Designing a minibinder against phosphoglycerate mutase

The target is phosphoglycerate mutase from Actinomycetes.

Target sequence: MTLHLVRHGRPLVVVGAPAATWDLDPATYDDVWALRSRLPARATWFTSPEPKAVQTAQLLTDGDVGVVDDLREHQRSGEWAEDFAGAVRRAFERPDLPAVEGWEPLRDCRERVVAAVRRVREVHAGEDVVLVGHGTAWTLVVADLTGQPPDLARWAALGMPDLITVD

Starting binder sequence: MIVRLTVDPFGVGGKKVEVELSEEELRSIFELLGKEYDESLLDDERFKKYARVIVSAGVFERMAREFSDVSEYLRKLRESRRRI

Backbone model:
Amino acid sequence: MTLHLVRHGRPLVVVGAPAATWDLDPATYDDVWALRSRLPARATWFTSPEPKAVQTAQLLTDGDVGVVDDLREHQRSGEWAEDFAGAVRRAFERPDLPAVEGWEPLRDCRERVVAAVRRVREVHAGEDVVLVGHGTAWTLVVADLTGQPPDLARWAALGMPDLITVD
Amino acid sequence: MIVRLTVDPFGVGGKKVEVELSEEELRSIFELLGKEYDESLLDDERFKKYARVIVSAGVFERMAREFSDVSEYLRKLRESRRRI
């Protein structure tokens, strides 16, 4: 009865297109495939709607995968941030405010993602659950489930793909 | 090699779609994966899965455009009738 949070693999960057639309880079499919050995043989699967997450989930399981819109990443519309990591850290420091004009306030992201995860856990109590999604979203989920502040060092160290397990 | 997938753009029961991949398309898939073309992998279940994921992404993108075009077309017909 374990929650498995998967961060999608490396996306194929398309300059001028929103990050939310990017596909998983086929050159890294082997890295995603390697996660299979760290995941339960039987689990209930859900994914963020973003293509890179969907494609990551498709590589990891032969079973059905549900799409949960509220698992989408912290919305960061349009703007180029020279110091992206710094902007994300500011979002964590002041979650009621957009860290950059056009960004979703992190509080709103936390509310939707945490609600979705808690609902999935309640509906699927007693099952192993795998959720495929995103680094910032998972940092917020772990913080909520553990009752601890968001772990920014862990956020910065997450790979693509990566796995966080919550008992 | 035939790739079989289910496309469900409206969430009301997916449509089964078959895509037969030409040799040229298969070679493109190997290139995207960063691998040399290897005919022996065409029967490999891992490669088949990789191909299915790539093709599914391309089919989904096309279907999304077609549905957007259809919705746009229907809207245009309604607007034209109102003006006529």

All structures, and all gains, losses and neutral effects, are computational estimates rather than measurements.

The first mutant changes L to Y at position 32, Y to V at 50 and A to H at 57. Originally, binder L32 contacts target P26 and A27, A57 grazes target D23 and Q55, and Y50 lies against target Y29, D30, W33 and L59, hydrogen bonding to the first two. This variant is predicted to bind far more weakly than the starting design. The binder shifts, and although H57 bonds to target Q58, V50 reaches only target Y29, suggesting that valine underfills the site.

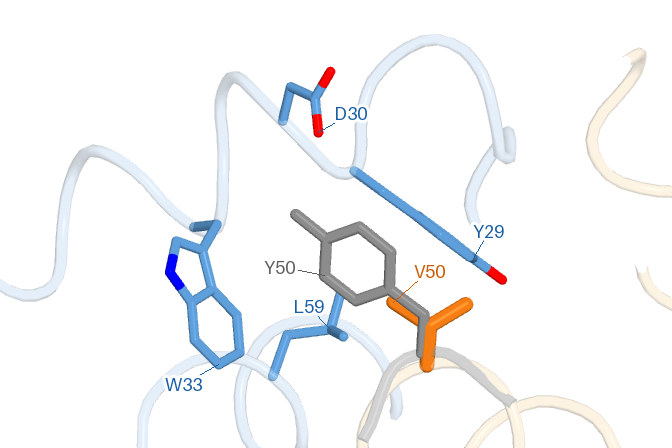
Y to V at position 50, with the old side chain gray, the new orange, and target Y29, D30, W33 and L59 blue. The close-ups each come from a single predicted structure, whose polar contacts are dashed; a bond that most other predictions lack is treated as absent in the text.

The second mutant combines Y to V at position 50 with R to L at 46 and I to V at 54, all in helix 3. R46 pairs with target D30 and touches W33; I54 meets target P26 and Y29. In silico, this looks like a large downgrade. No reliable pose emerges, perhaps because neighboring interface side chains shrink together.

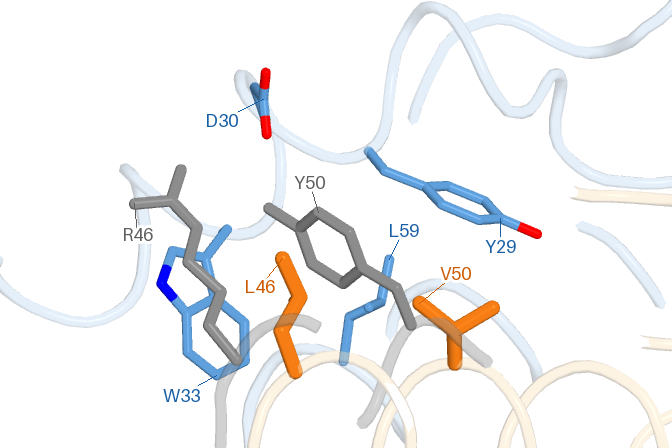
Y to V at position 50 and R to L at 46, with target D30 and W33.

The third mutant changes F to L at position 10, E to R at 61, L to M at 77 and I to Q at 84, none previously in steady target contact. So changed, the binder is predicted to bind better, and it becomes the running best. R61 bonds to the target's T21 backbone and pairs with D23, M77 lies against target L12 and P26, and Q84 bonds to the target's V13 backbone. Charge complementarity and a wider interface plausibly help, though no change is isolated.

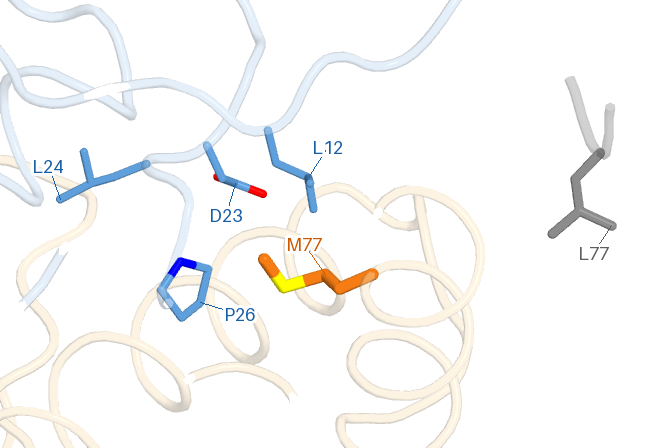
L to M at position 77, with the old binder overlaid on the new pose near target L12 and P26.

The fourth mutant changes L to I at position 32, V to F at 53, R to P at 61 and S to N at 80. The old residues touch, respectively, target P26 and A27; Y29, Q55, Q58 and L59; T21 and D23; and L12. Binding is expected to be far weaker than for the running best. F53 keeps its partners, but I32 loses target A27, and P61 and N80 disengage. Proline may also distort helix 3.

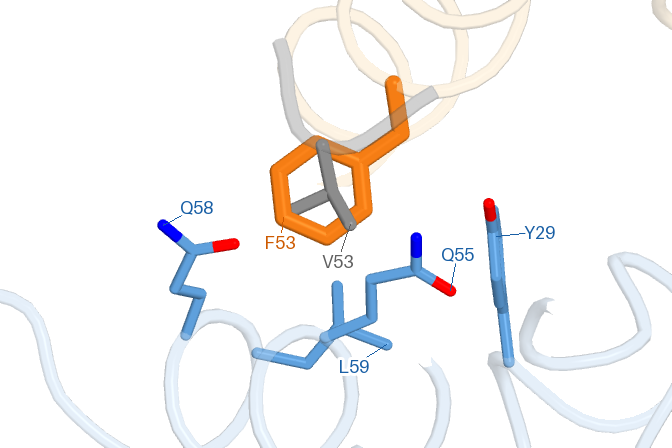
V to F at position 53, with target Y29, Q55, Q58 and L59.

The fifth mutant changes L to N at position 32, K to N at 49, V to F at 53 and R to K at 61. Among these, K49 rests on target W33, pairs with D62 and bonds to the Q58 and T61 backbones. Computation indicates a large downgrade. The binder cannot be placed reliably, so contacts offer no explanation.

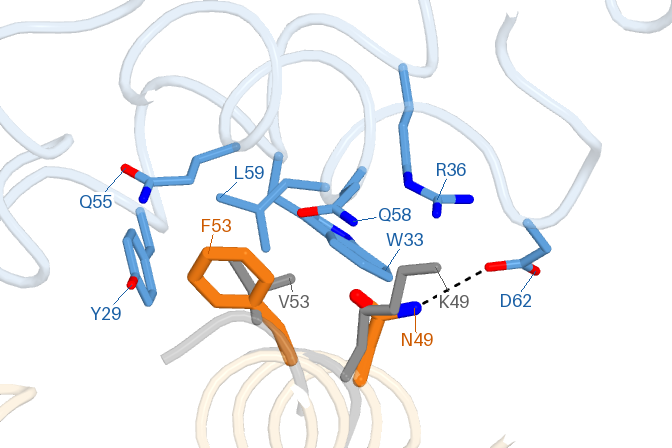
V to F at position 53 and K to N at 49, with target W33, Q58 and D62.

The sixth mutant changes K to H at position 35, K to I at 49, V to T at 53 and S to A at 80. The lysines pair with target D30 and D62, respectively. The binder is expected to bind about as well, and the changes are not kept. Both salt bridges disappear, but I49 covers target W33 and L59 while binder R52 takes over target D62, which may compensate.

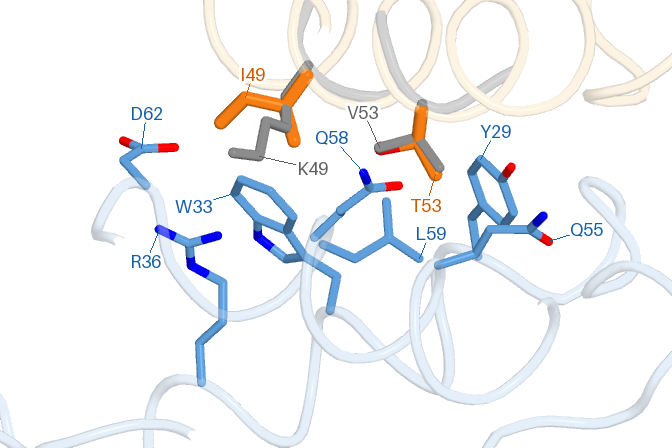
K to I at position 49 and V to T at 53, with target Y29, W33 and L59.

The seventh mutant changes L to R at position 33, K to R at 49 and Y to Q at 50. L33 sits against target P26 and Y29, and the others against target W33. This variant is predicted to bind more weakly than the running best. R33 makes little contact, R49 approaches the like-charged target R36, and Q50 bonds to target D30 but loses W33. Reduced hydrophobic packing probably contributes.

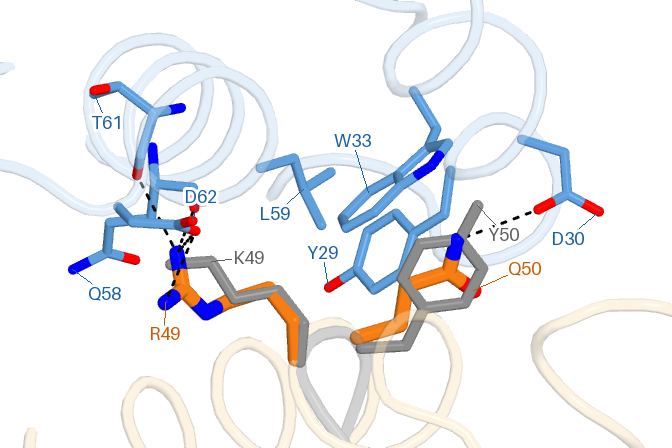
K to R at position 49 and Y to Q at 50, with target D30, W33 and D62.

The eighth mutant changes Y to F at position 50, V to I at 53 and R to H at 61, replacing hydrogen-bond partners of target Y29, D30 and T21. In silico, it looks like a downgrade. F50 retains the packing without the hydrogen bonds, and H61 keeps only a hydrogen bond to target D23. Either polar loss could matter.

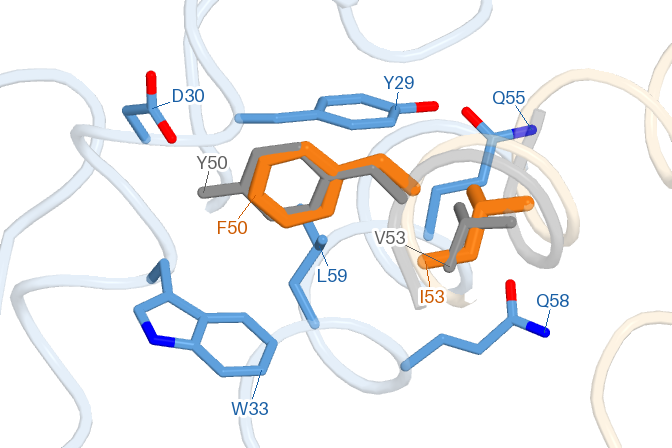
Y to F at position 50 and V to I at 53, with target Y29, D30 and L59.

The ninth mutant changes A to N at position 57, M to F at 77 and R to V at 81. In helix 4, M77 touches target L12 and P26, and R81 pairs with target D25. The binder is expected to bind worse. N57 bonds to target Q58, but the pose moves, F77 and V81 lose contact, and R61 leaves target T21 and D23. The bulkier residues may not fit the earlier arrangement.

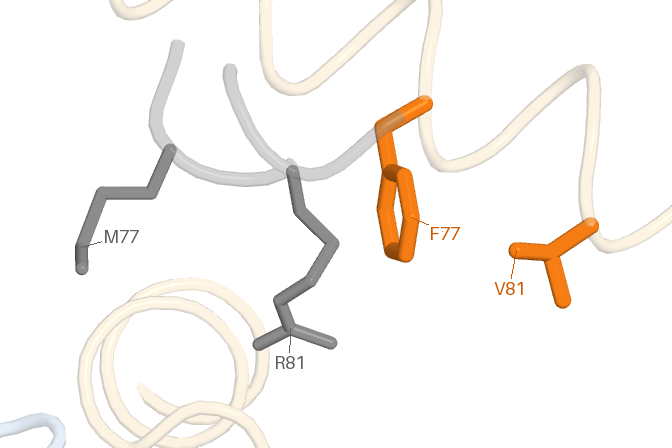
M to F at position 77 and R to V at 81, with the old binder overlaid on the new pose.

The tenth mutant changes R to I at position 62, S to Y at 80 and R to K at 81. R62 has no steady partner, while S80 and R81 meet target L12 and D25, respectively. This variant is predicted to bind more strongly, and it becomes the running best. Y80 spans target L12 and V14, while I62 remains unengaged. The ring's broader packing may outweigh the lost contacts of position 81 with target D25 and M77 with target P26, although its effect is not isolated.

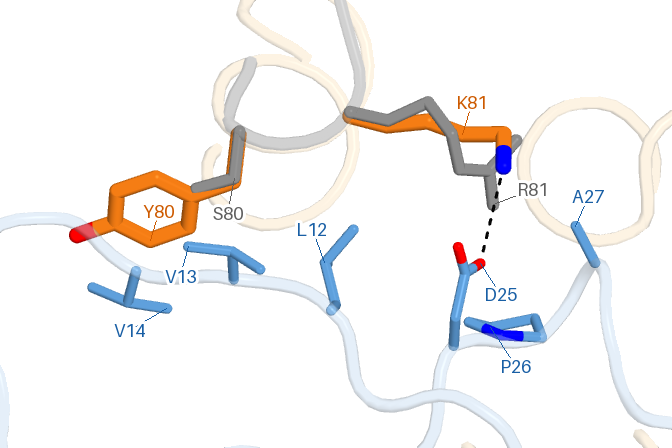
S to Y at position 80 and R to K at 81, with target L12, V14 and D25.

The eleventh mutant changes R to M at position 46, Y to E at 50, Y to R at 73 and K to N at 81. R46 and Y50 engage target D30 and W33, and Y73 bonds to target D23. The computed result is a large downgrade. E50 sits near target D30, probably repelling it, and helix 4 loses contacts with target D23 and L12.

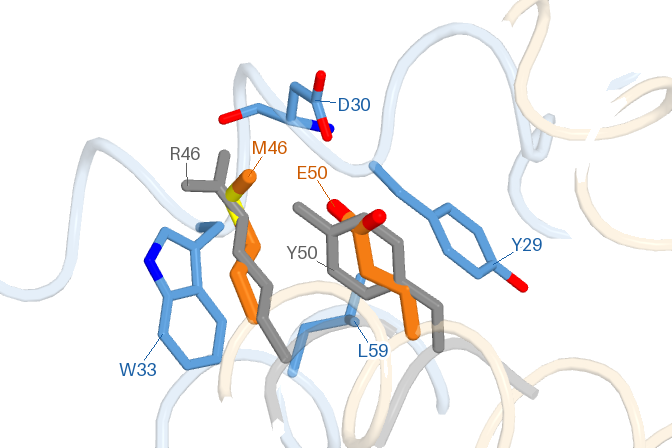
Y to E at position 50 and R to M at 46, with target D30 and W33.

The twelfth mutant changes L to F at position 32, L to K at 33, R to K at 46 and R to V at 61. The leucines cover target P26, and the arginines pair with target D30 and D23. The binder is expected to bind far worse. F32 still meets target P26 and K46 preserves its salt bridge, so the weakly engaged K33 and detached V61 seem likelier causes.

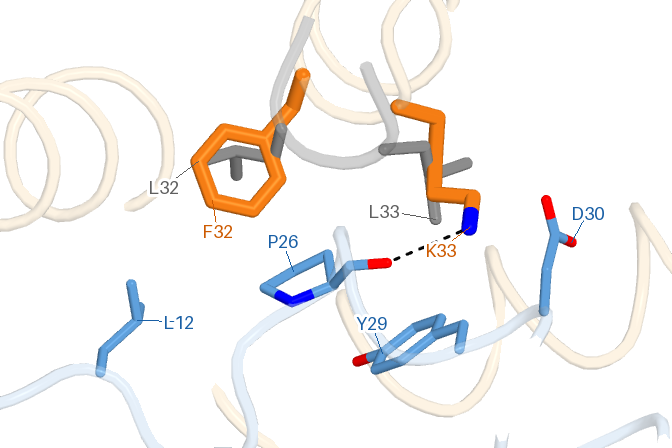
L to K at position 33 and L to F at 32, with target P26 and Y29.

The thirteenth mutant changes R to W at position 46, K to Y at 49 and A to Y at 57. R46 and K49 touch target W33 and pair with D30 and D62. Modelled binding is weaker than for the running best. Both replacements still meet target W33, and Y57 reaches target D23 and P51, but aromatic packing apparently cannot replace the salt bridges.

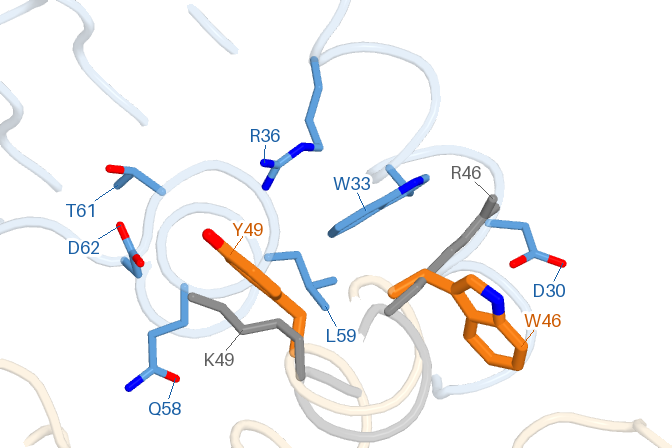
K to Y at position 49 and R to W at 46, with target D30, W33 and D62.

The fourteenth mutant changes I to F at position 54, R to V at 61 and K to L at 81. I54 touches target P26 and Y29, R61 holds target T21 and D23, and K81 makes little contact. In silico, this looks like a large downgrade. F54 keeps its partners, but V61 disengages and Y80 leaves target L12. Losing the arginine may be costly, as may crowding by F54.

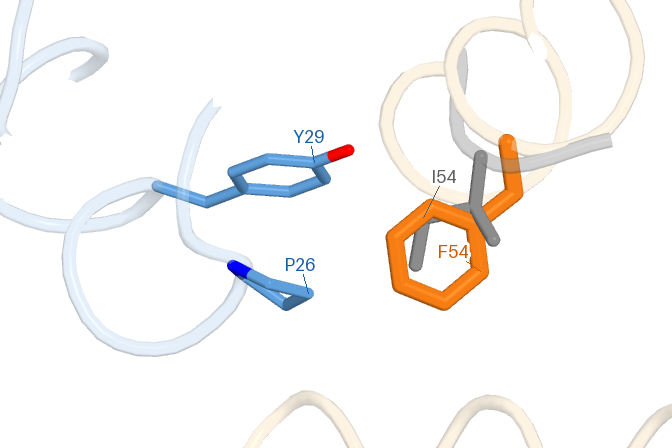
I to F at position 54, with target P26 and Y29.

The fifteenth mutant changes L to E at position 33, R to E at 46, Y to F at 50 and K to T at 81. The first three positions surround target Y29 and D30. The binder is predicted to bind far worse. No dependable pose is found, though repulsion between the glutamates and target D30 is plausible.

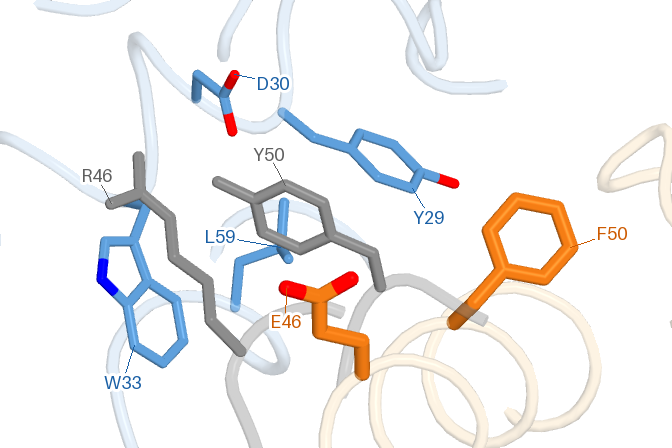
Y to F at position 50 and R to E at 46, with target Y29, D30 and W33.

The best design is the tenth mutant, which includes the third mutant's changes. Its interface is modelled confidently, and it is predicted to bind far better than the start.

Final binder sequence: MIVRLTVDPLGVGGKKVEVELSEEELRSIFELLGKEYDESLLDDERFKKYARVIVSAGVFRIMAREFSDVSEYLRKMREYKRRQ

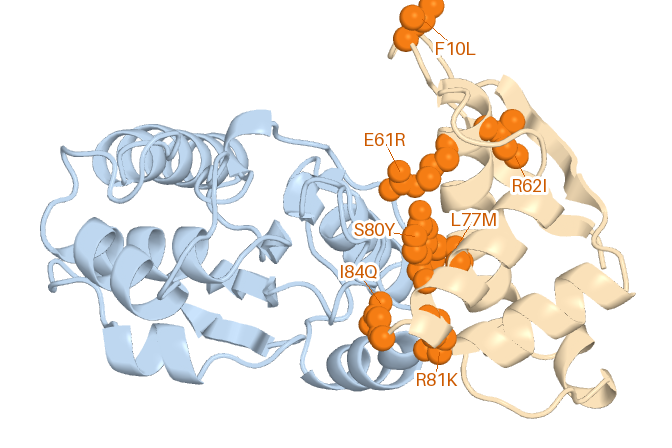
The final complex, with the target pale blue, the binder pale orange and side chains differing from the start as orange spheres.

The predictions favor a binder with Y50 packing and hydrogen bonding at the target's Y29, D30, W33 and L59 patch, flanked by aliphatic residues at positions 32, 33, 53 and 54. They favor R46 facing target D30, and R61 and Y73 facing target D23, while binder K35 and K49 appear replaceable in some combinations. Hydrophobic M77, aromatic Y80 and polar Q84 extend the interface along the target's L12 to V14 loop. Because changes come in groups, these roles remain inferences. The predictions disfavor combinations that replace binder Y50 or R61, put acids near target D30, charge position 33 or enlarge position 57.